# Mutating a nanobody against a GYD domain protein

The target was a GYD domain protein from the Terrabacteria group: MAKFLYHGRYTQAGFQGVVKEGFGAREAYIRTLAESVGGKVEAFYWAYGQDDVIVLVDAEPSAAAAISLSVNQSGSVQLSTTALLTAAEMDEARTRLPDYRAPGA

The starting nanobody, numbered sequentially along its chain rather than by an antibody scheme, was: DVQLVESGGGLVQAGGSLRLSCAASGFTIRDYYMYWGRQAPGKGREWVSGILPKNGGAAYASSVKGRFTISRDNAKNTLYLQMNNLKPEDTALYYCARMGDLDDDDGAVYWGQGTQVTVSS

Modelled complex:
Amino acid sequence: MAKFLYHGRYTQAGFQGVVKEGFGAREAYIRTLAESVGGKVEAFYWAYGQDDVIVLVDAEPSAAAAISLSVNQSGSVQLSTTALLTAAEMDEARTRLPDYRAPGA
Amino acid sequence: DVQLVESGGGLVQAGGSLRLSCAASGFTIRDYYMYWGRQAPGKGREWVSGILPKNGGAAYASSVKGRFTISRDNAKNTLYLQMNNLKPEDTALYYCARMGDLDDDDGAVYWGQGTQVTVSS
């Protein structure tokens, strides 16, 4: 299980559909979709900003990818997915830093 | 005409069970996302459980997971909610709903009148 942040921006047609369905109904559907592949919705919010919806999900990486693939193929919403790490995971990562040379440096 | 008719509600003691039915007409339930919601007195509507079209993948609100089971009988065009180990907190008007179809119904959600479930302690 890992943690993923989904954030999306609806197309005009997609957003018109959400308005007609109701935001509660769309949220219920998204929760069902995530759980059908073993994901657990930890938080779900509609947003007024660059994105229209923000969802935090616990899932296996392949399940998280399945959600993204299915949603993005619909053409109704552009969904971005960010894998998240805890501070402890980042502390482990900092013990494994490789040497890196910047271009032209 | 799309119509949803719930039945199976009633008065039950805590720890008991009920099975709710939602008879659908005017569409094929297998082809739509179907769900149960509930509204307790003085509270807003709460999503309880939903079932995906076709493959039937189901999900549950955390408050009912492990106790409630959503199912459907495609031959009878009927949605069910098996409610076990009922608690007084489950007291509510239960309704079934069909998510809208953007191709056909401009996205409108259809829902029934509901069936009352009352759980006494």
């Amino acid at each position: 299980m890992a943690k993923f942040l989904y954030h999306g921006r609806y197309t005009q047609a997609g957003f018109q559909g959400v308005v007609k369905e109701g935001f509660g109904a769309r949220e219920a559907y998204i929760r069902t979709l995530a759980e059908s592949v073993g994901g657990k919705v930890e938080a779900f919010y509609w947003a007024y900003g660059q994105d229209d919806v923000i969802v935090l999900v616990d899932a296996e990486p392949s399940a998280a990818a399945a959600i993204s693939l299915s949603v993005n193929q619909s053409g109704s919403v552009q969904l971005s997915t960010t894998a998240l790490l805890t501070a402890a995971e980042m502390d482990e990562a900092r013990t494994r830093l490789p040497d890196y040379r910047a271009p032209g440096a | 005409d799309v119509q949803l008719v719930e039945s199976g509600g009633g008065l039950v003691q805590a720890g008991g069970s009920l099975r709710l039915s939602c008879a659908a007409s005017g569409f094929t339930i297998r082809d739509y996302y179907m769900y149960w919601g509930r509204q307790a007195p003085g509270k807003g509507r709460e999503w309880v459980s939903g079932i995906l079209p076709k493959n039937g993948g189901a999900a549950y609100a955390s408050s009912v997971k492990g106790r409630f089971t959503i199912s459907r009988d495609n031959a009878k065009n009927t949605l069910y909610l098996q409610m076990n180990n009922l608690k007084p907190e489950d007291t509510a008007l239960y309704y079934c709903a069909r998510m809208g179809d953007l191709d056909d119904d401009d996205g409108a959600v259809y829902w029934g009148q509901g069936t009352q479930v009352t759980v006494s302690s």

Every structure and effect reported here came from a computed prediction of the complex, not from measurement.

## Step 1: G50N

Our calculations indicated that G50N, in the binder's CDR2, disfavored complex formation relative to the starting design. Asparagine added a polar side chain where there had been none, but neither design could be placed reliably on the target, so no contact explained the loss.

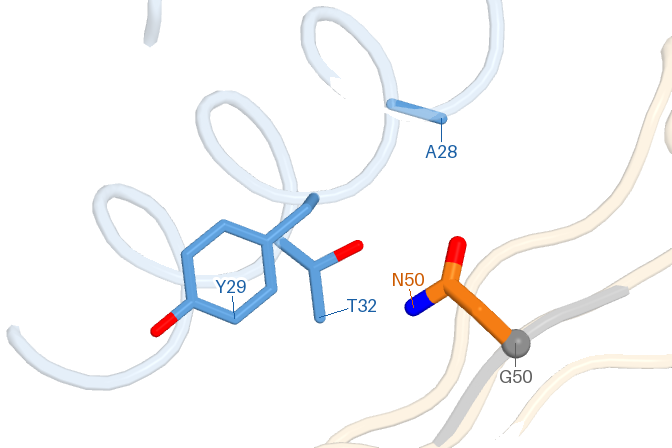
G50N near target Ala28, Tyr29 and Thr32, with the old binder laid onto the new pose; close-ups show the old side chain in gray, the new in orange and target residues in blue. Dashes in these pictures mark polar contacts in a single prediction; the text counts only contacts that most of the models share.

## Step 2: L52D

The predicted outcome of L52D for engagement of the target was a loss. A hydrophobic CDR2 side chain became a charged one, but the binding position was uncertain both before and after. The starting sequence remained the best design so far.

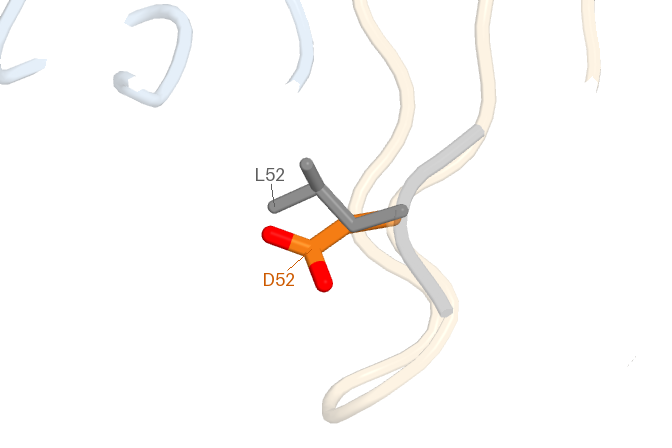
L52D, with the old binder laid onto the new pose and no target residue near enough to draw.

## Step 3: Y35M and L102Q

Y35M and L102Q were evaluated together, and the result was predicted to be a far tighter binder than the starting design. The nanobody now took up a defined position against a helical part of the target. Its Met35, in CDR1, rested against target Ala25, while its Gln102, in CDR3, found no consistent partner.

A flexible methionine may have fitted beside the small alanine better than a bulky tyrosine, and glutamine may have suited an exposed site better than leucine. Neither mutation was tried alone, so the credit could not be divided. Both were carried forward.

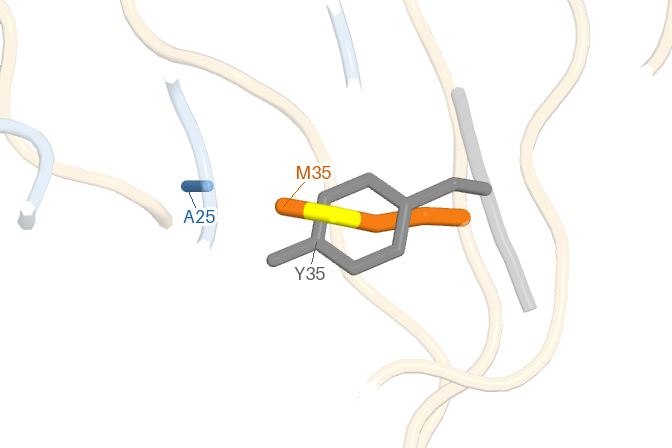
Y35M beside target Ala25.

## Step 4: V109T

Grafting V109T onto the best design so far improved its predicted grip on the target. In CDR3, Val109 had lain against target Glu21. Thr109 formed a hydrogen bond to the backbone of that residue and also contacted target Ala25. Threonine is shaped much like valine but carries a hydroxyl in place of one methyl, so it probably supplied the bond without needing more room. The mutation was kept.

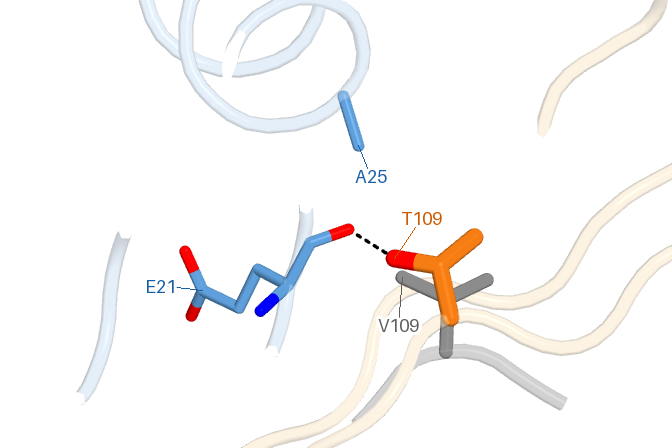
V109T with target Glu21 and Ala25.

## Step 5: Y33E

With Y33E, binding was expected to decrease sharply. Tyr33, in CDR1, had pressed against target Ala28, Tyr29 and Thr32, with hydrogen bonds to the Ala28 backbone and to Thr32. The glutamate variant could no longer be placed reliably. Glutamate has neither a broad ring nor a hydroxyl to donate a hydrogen bond, and this patch of helix seemed to need one or both.

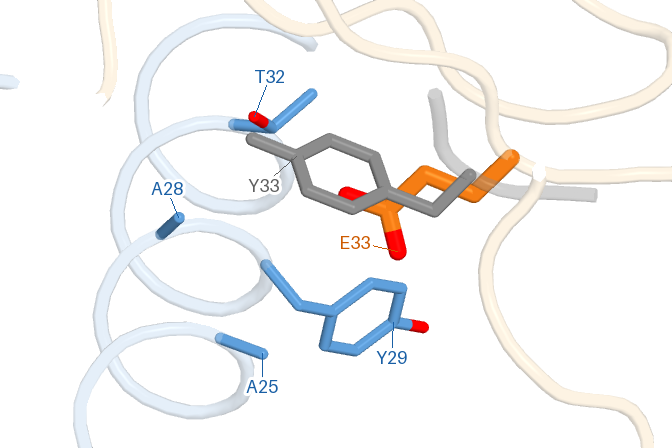
Y33E with target Ala25, Ala28, Tyr29 and Thr32.

## Step 6: A108Y

When A108Y was modeled, it appeared to enhance binding. Ala108, in CDR3, had only grazed target Lys20, whereas tyrosine settled against it. Lysine has a long hydrocarbon stem below its charged tip, and an aromatic ring can cover such a surface, which may explain the gain. Tyr108 joined Met35, Gln102 and Thr109 in the best design so far.

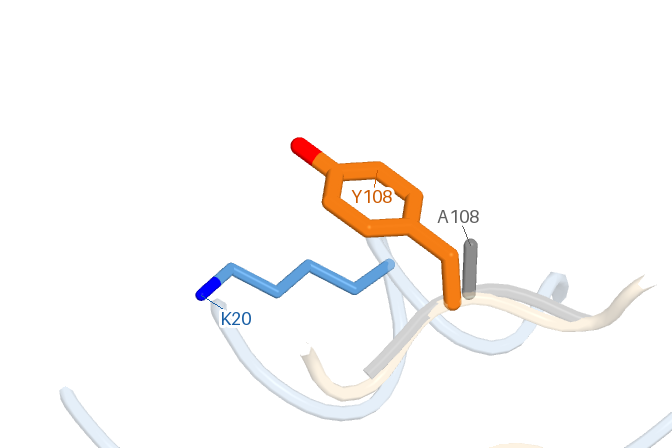
A108Y beside target Lys20.

## Step 7: A58S

Our calculations indicated that A58S was roughly neutral toward complex formation. Ala58, in CDR2, had brushed target Thr32, and serine made similarly faint contact with both Thr32 and Glu35. Its hydroxyl gained no hydrogen bond to the target, and alanine was retained.

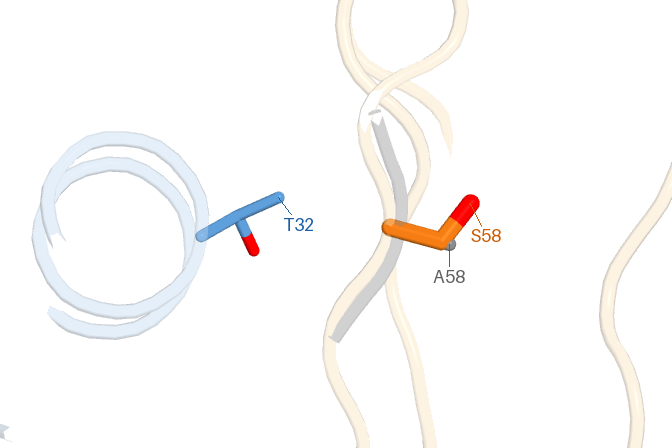
A58S beside target Thr32.

## Step 8: G100K and Q102S

The computed outcome of G100K with Q102S was a large loss of engagement. In CDR3, Lys100 only skimmed target Glu21, as glycine had, and formed no salt bridge despite the opposite charges. Binder Gln102 had by now come to rest against target Gly17, a contact that serine did not maintain. Either the shorter side chain at 102 or the loss of a flexible glycine at 100 could have been responsible, and neither mutation was kept.

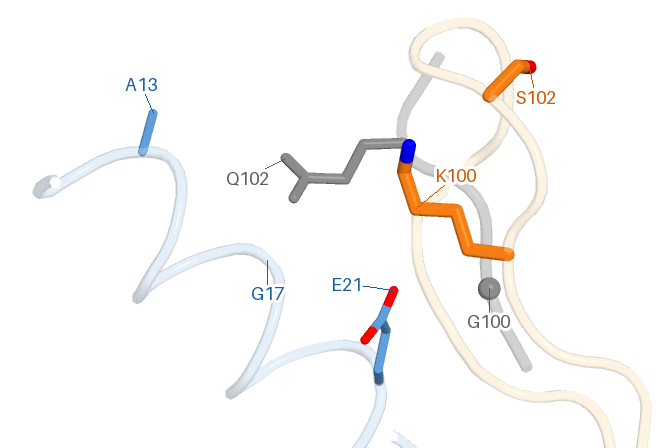
G100K and Q102S with target Ala13, Gly17 and Glu21.

## Step 9: L52I

L52I was evaluated next and gave a binder predicted to be looser than the best design so far. Leu52, in CDR2, had nestled against target Tyr29, Thr32 and Leu33, and isoleucine lost the contact with Leu33. These side chains are isomers, but isoleucine branches closer to the backbone, so shape seemed to matter as well as hydrophobicity. Leucine stayed.

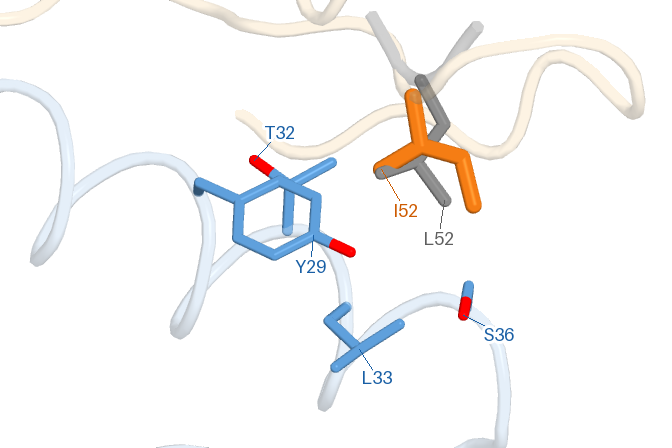
L52I with target Tyr29, Thr32, Leu33 and Ser36.

## Step 10: G100H

Grafting G100H onto the best design so far greatly loosened its modeled grip. Histidine made fuller contact with target Glu21 than glycine had, so the contacts did not explain the loss. CDR3 may have needed glycine's small size or backbone freedom here, which would also fit the lysine result in step 8. Glycine was retained.

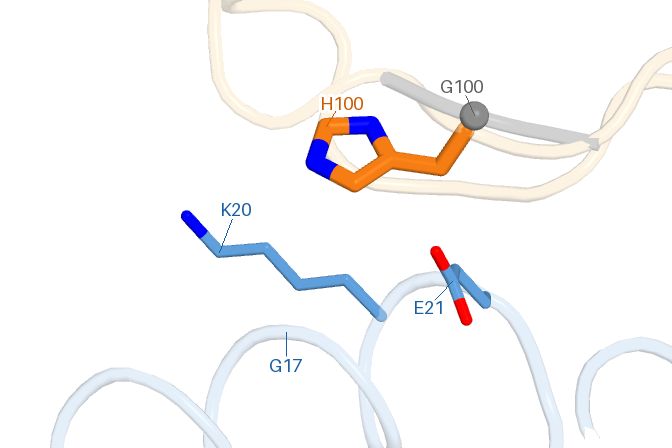
G100H with target Gly17, Lys20 and Glu21.

## Step 11: Y33F and Y108I

Once Y33F and Y108I were introduced, binding was expected to decrease. Binder Phe33 kept the ring contacts with target Ala28, Tyr29 and Thr32 but, lacking a hydroxyl, lost the hydrogen bonds. Binder Ile108 scarcely reached target Lys20. A new contact between framework Trp47 and target Arg31 did not make up the difference. Each mutation had removed a plausibly useful interaction, so neither could be singled out, and both tyrosines stayed.

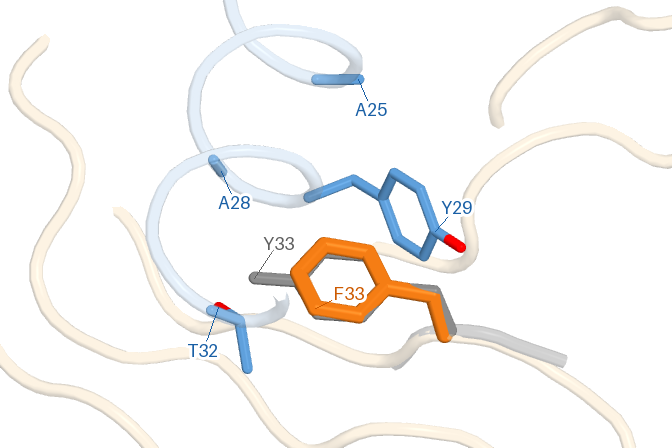
Y33F with target Ala25, Ala28, Tyr29 and Thr32.

## Step 12: A58Q and Y108D

Modeled together, A58Q and Y108D appeared to impair binding. Binder Gln58 lightly touched target Thr32 and Glu35, much as serine had, while Asp108 made only glancing contact with target Lys20 and no salt bridge. Nearby in CDR3, Gly107 lost its backbone hydrogen bond to target Glu21, and Thr109 no longer packed against that residue. Losses clustered around position 108 pointed toward the aspartate, although it was not tested alone. The pair was dropped.

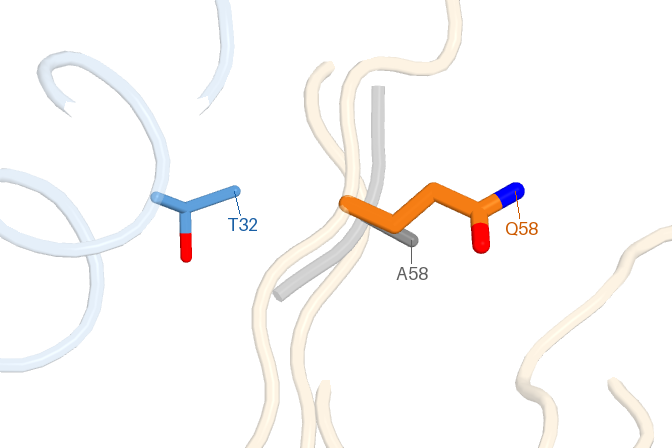
A58Q beside target Thr32.

## Step 13: Q102T

Our calculations indicated that Q102T made little difference to complex formation. Threonine gave up the contact between binder Gln102 and target Gly17, which suggested that this contact contributed little and made G100K the likelier cause of the loss in step 8. Glutamine remained in place.

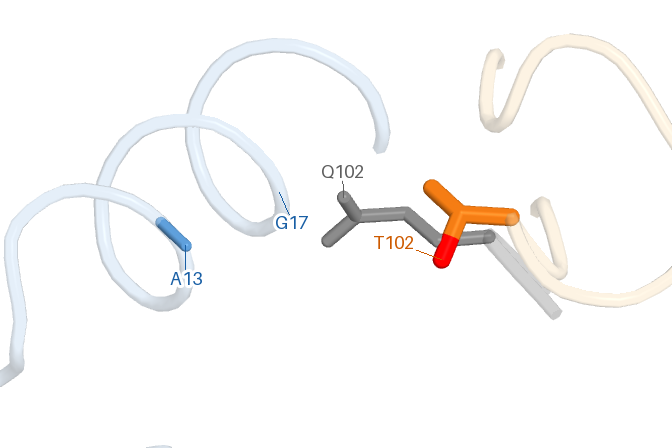
Q102T with target Ala13 and Gly17.

## Step 14: M35D

For M35D, the predicted outcome was a large loss of engagement. Binder Met35 had leaned on target Ala25, whereas the shorter aspartate only grazed target Ala28. Alanines offer nothing to offset the cost of stripping water from a carboxylate, so both charge and lost reach probably counted against it. Methionine was kept.

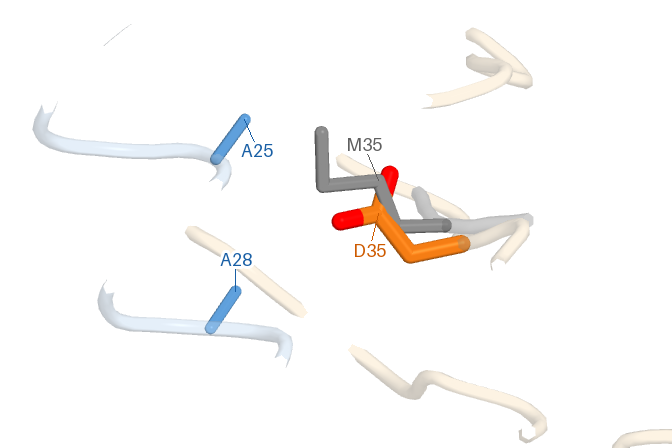
M35D with target Ala25 and Ala28.

## Step 15: M99Q

Evaluating M99Q gave a binder predicted to be far looser than the best design so far. Met99, in CDR3, had fitted among target Glu21, Ala25, Arg26 and Tyr29. Glutamine gained a hydrogen bond to the Ala25 backbone but packed only against Glu21 and Tyr29, and binder Gly107 lost its backbone bond to Glu21. Unlike in step 4, the new hydrogen bond apparently cost more than it returned, and the mutation was discarded.

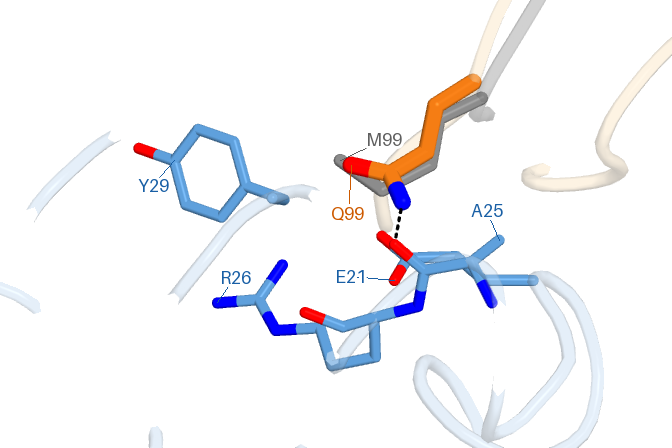
M99Q with target Glu21, Ala25, Arg26 and Tyr29.

## Step 16: A58H

Grafting A58H onto the best design so far left its predicted grip essentially unchanged. Like serine and glutamine, histidine only brushed target Thr32 and Glu35. This CDR2 position seemed to lie at the rim of the interface, with room for larger side chains but little to gain from them. Alanine stayed.

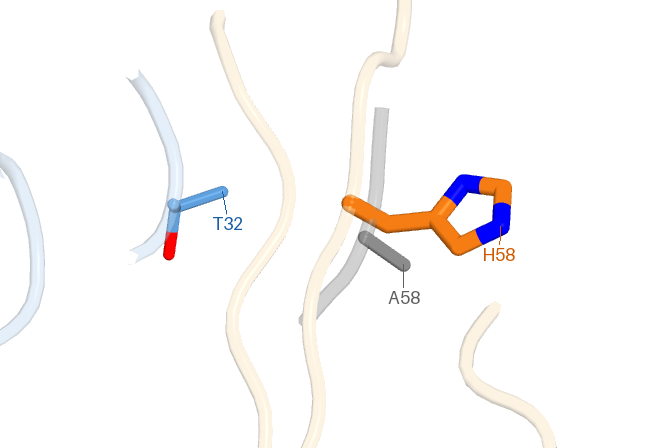
A58H beside target Thr32.

## Step 17: A59H

In the A59H variant, binding was expected to fall steeply. Ala59, in CDR2, had sat snugly against target Thr32 and Glu35, and with histidine no dependable binding position emerged. The ring that had been tolerated one residue earlier probably had no room here, so alanine was retained.

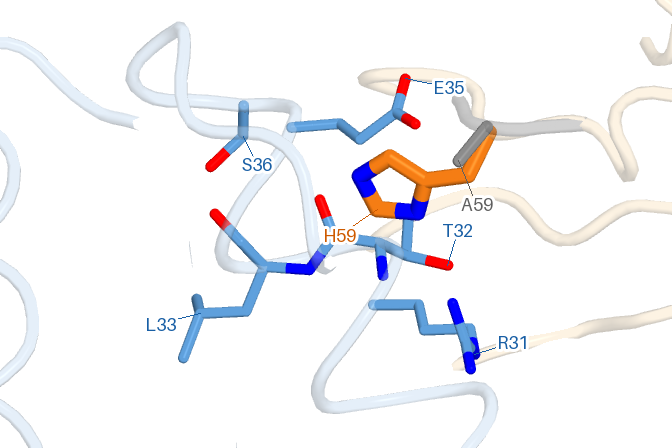
A59H laid onto the earlier design's pose, with target Arg31, Thr32, Leu33, Glu35 and Ser36.

## Step 18: G100N and T109Y

When G100N and T109Y were modeled, they appeared to impair binding severely. In CDR3, Gly100 had lightly touched target Glu21, while Thr109 lay against that residue and bonded to its backbone. The variant could not be placed reliably, leaving no new contacts to inspect. Every variant that replaced Gly100 fared badly, but a bulky tyrosine at 109 could also have been to blame. Neither mutation was kept.

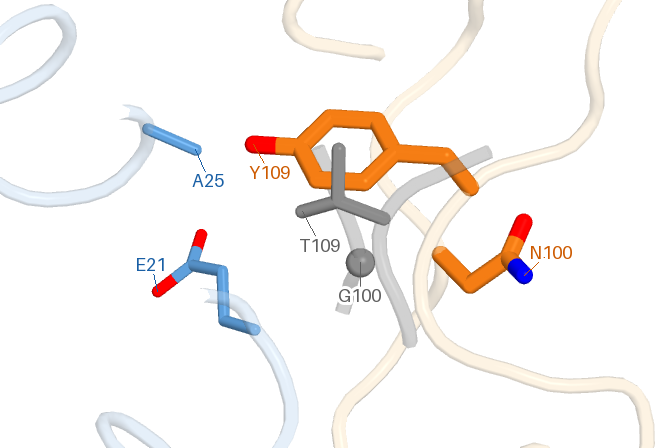
G100N and T109Y with target Glu21 and Ala25.

## The final design and what the target favored

The best design overall carried Y35M, L102Q, A108Y and V109T. It was predicted to bind far better than the starting nanobody, although confidence in its modeled interface was only moderate.

Its sequence was: DVQLVESGGGLVQAGGSLRLSCAASGFTIRDYYMMWGRQAPGKGREWVSGILPKNGGAAYASSVKGRFTISRDNAKNTLYLQMNNLKPEDTALYYCARMGDQDDDDGYTYWGQGTQVTVSS

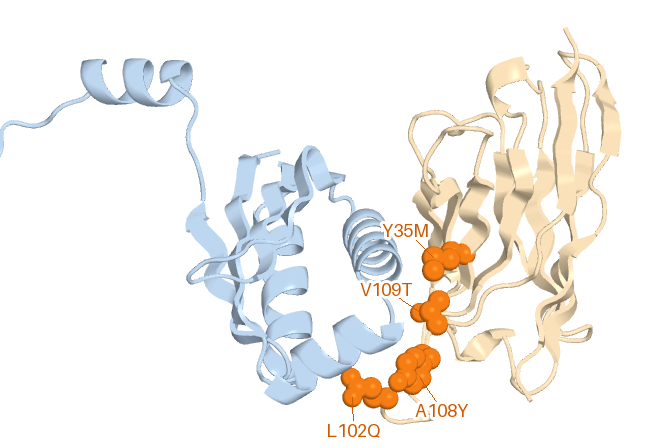
The whole final complex, with the target in pale blue, the binder in pale orange and side chains that differ from the start as orange spheres.

The predictions favored a binder that covered the target's helical surface from Ala25 to Leu33 with well-fitted, largely nonpolar side chains. On the binder, this meant methionines at 35 and 99, leucine at 52, and a tyrosine at 33 offering both ring contacts and hydrogen bonds. Beside that patch, the predictions favored Tyr108 against target Lys20 and Thr109 bonded, along with binder Gly107, to the backbone of target Glu21. Framework Trp47 contacted target Ala28, and framework Lys65 formed a salt bridge with target Glu35, though neither was tested by mutation.

The predictions also favored keeping binder Ala59 and Gly100 small, whereas positions 58 and 102 tolerated the single mutations tried. They argued against acidic residues at 33 and 35, against trading the packing of Met99 for a polar bond, and against counting on a charge at 100 or 108 to pair with an opposite one nearby on the target.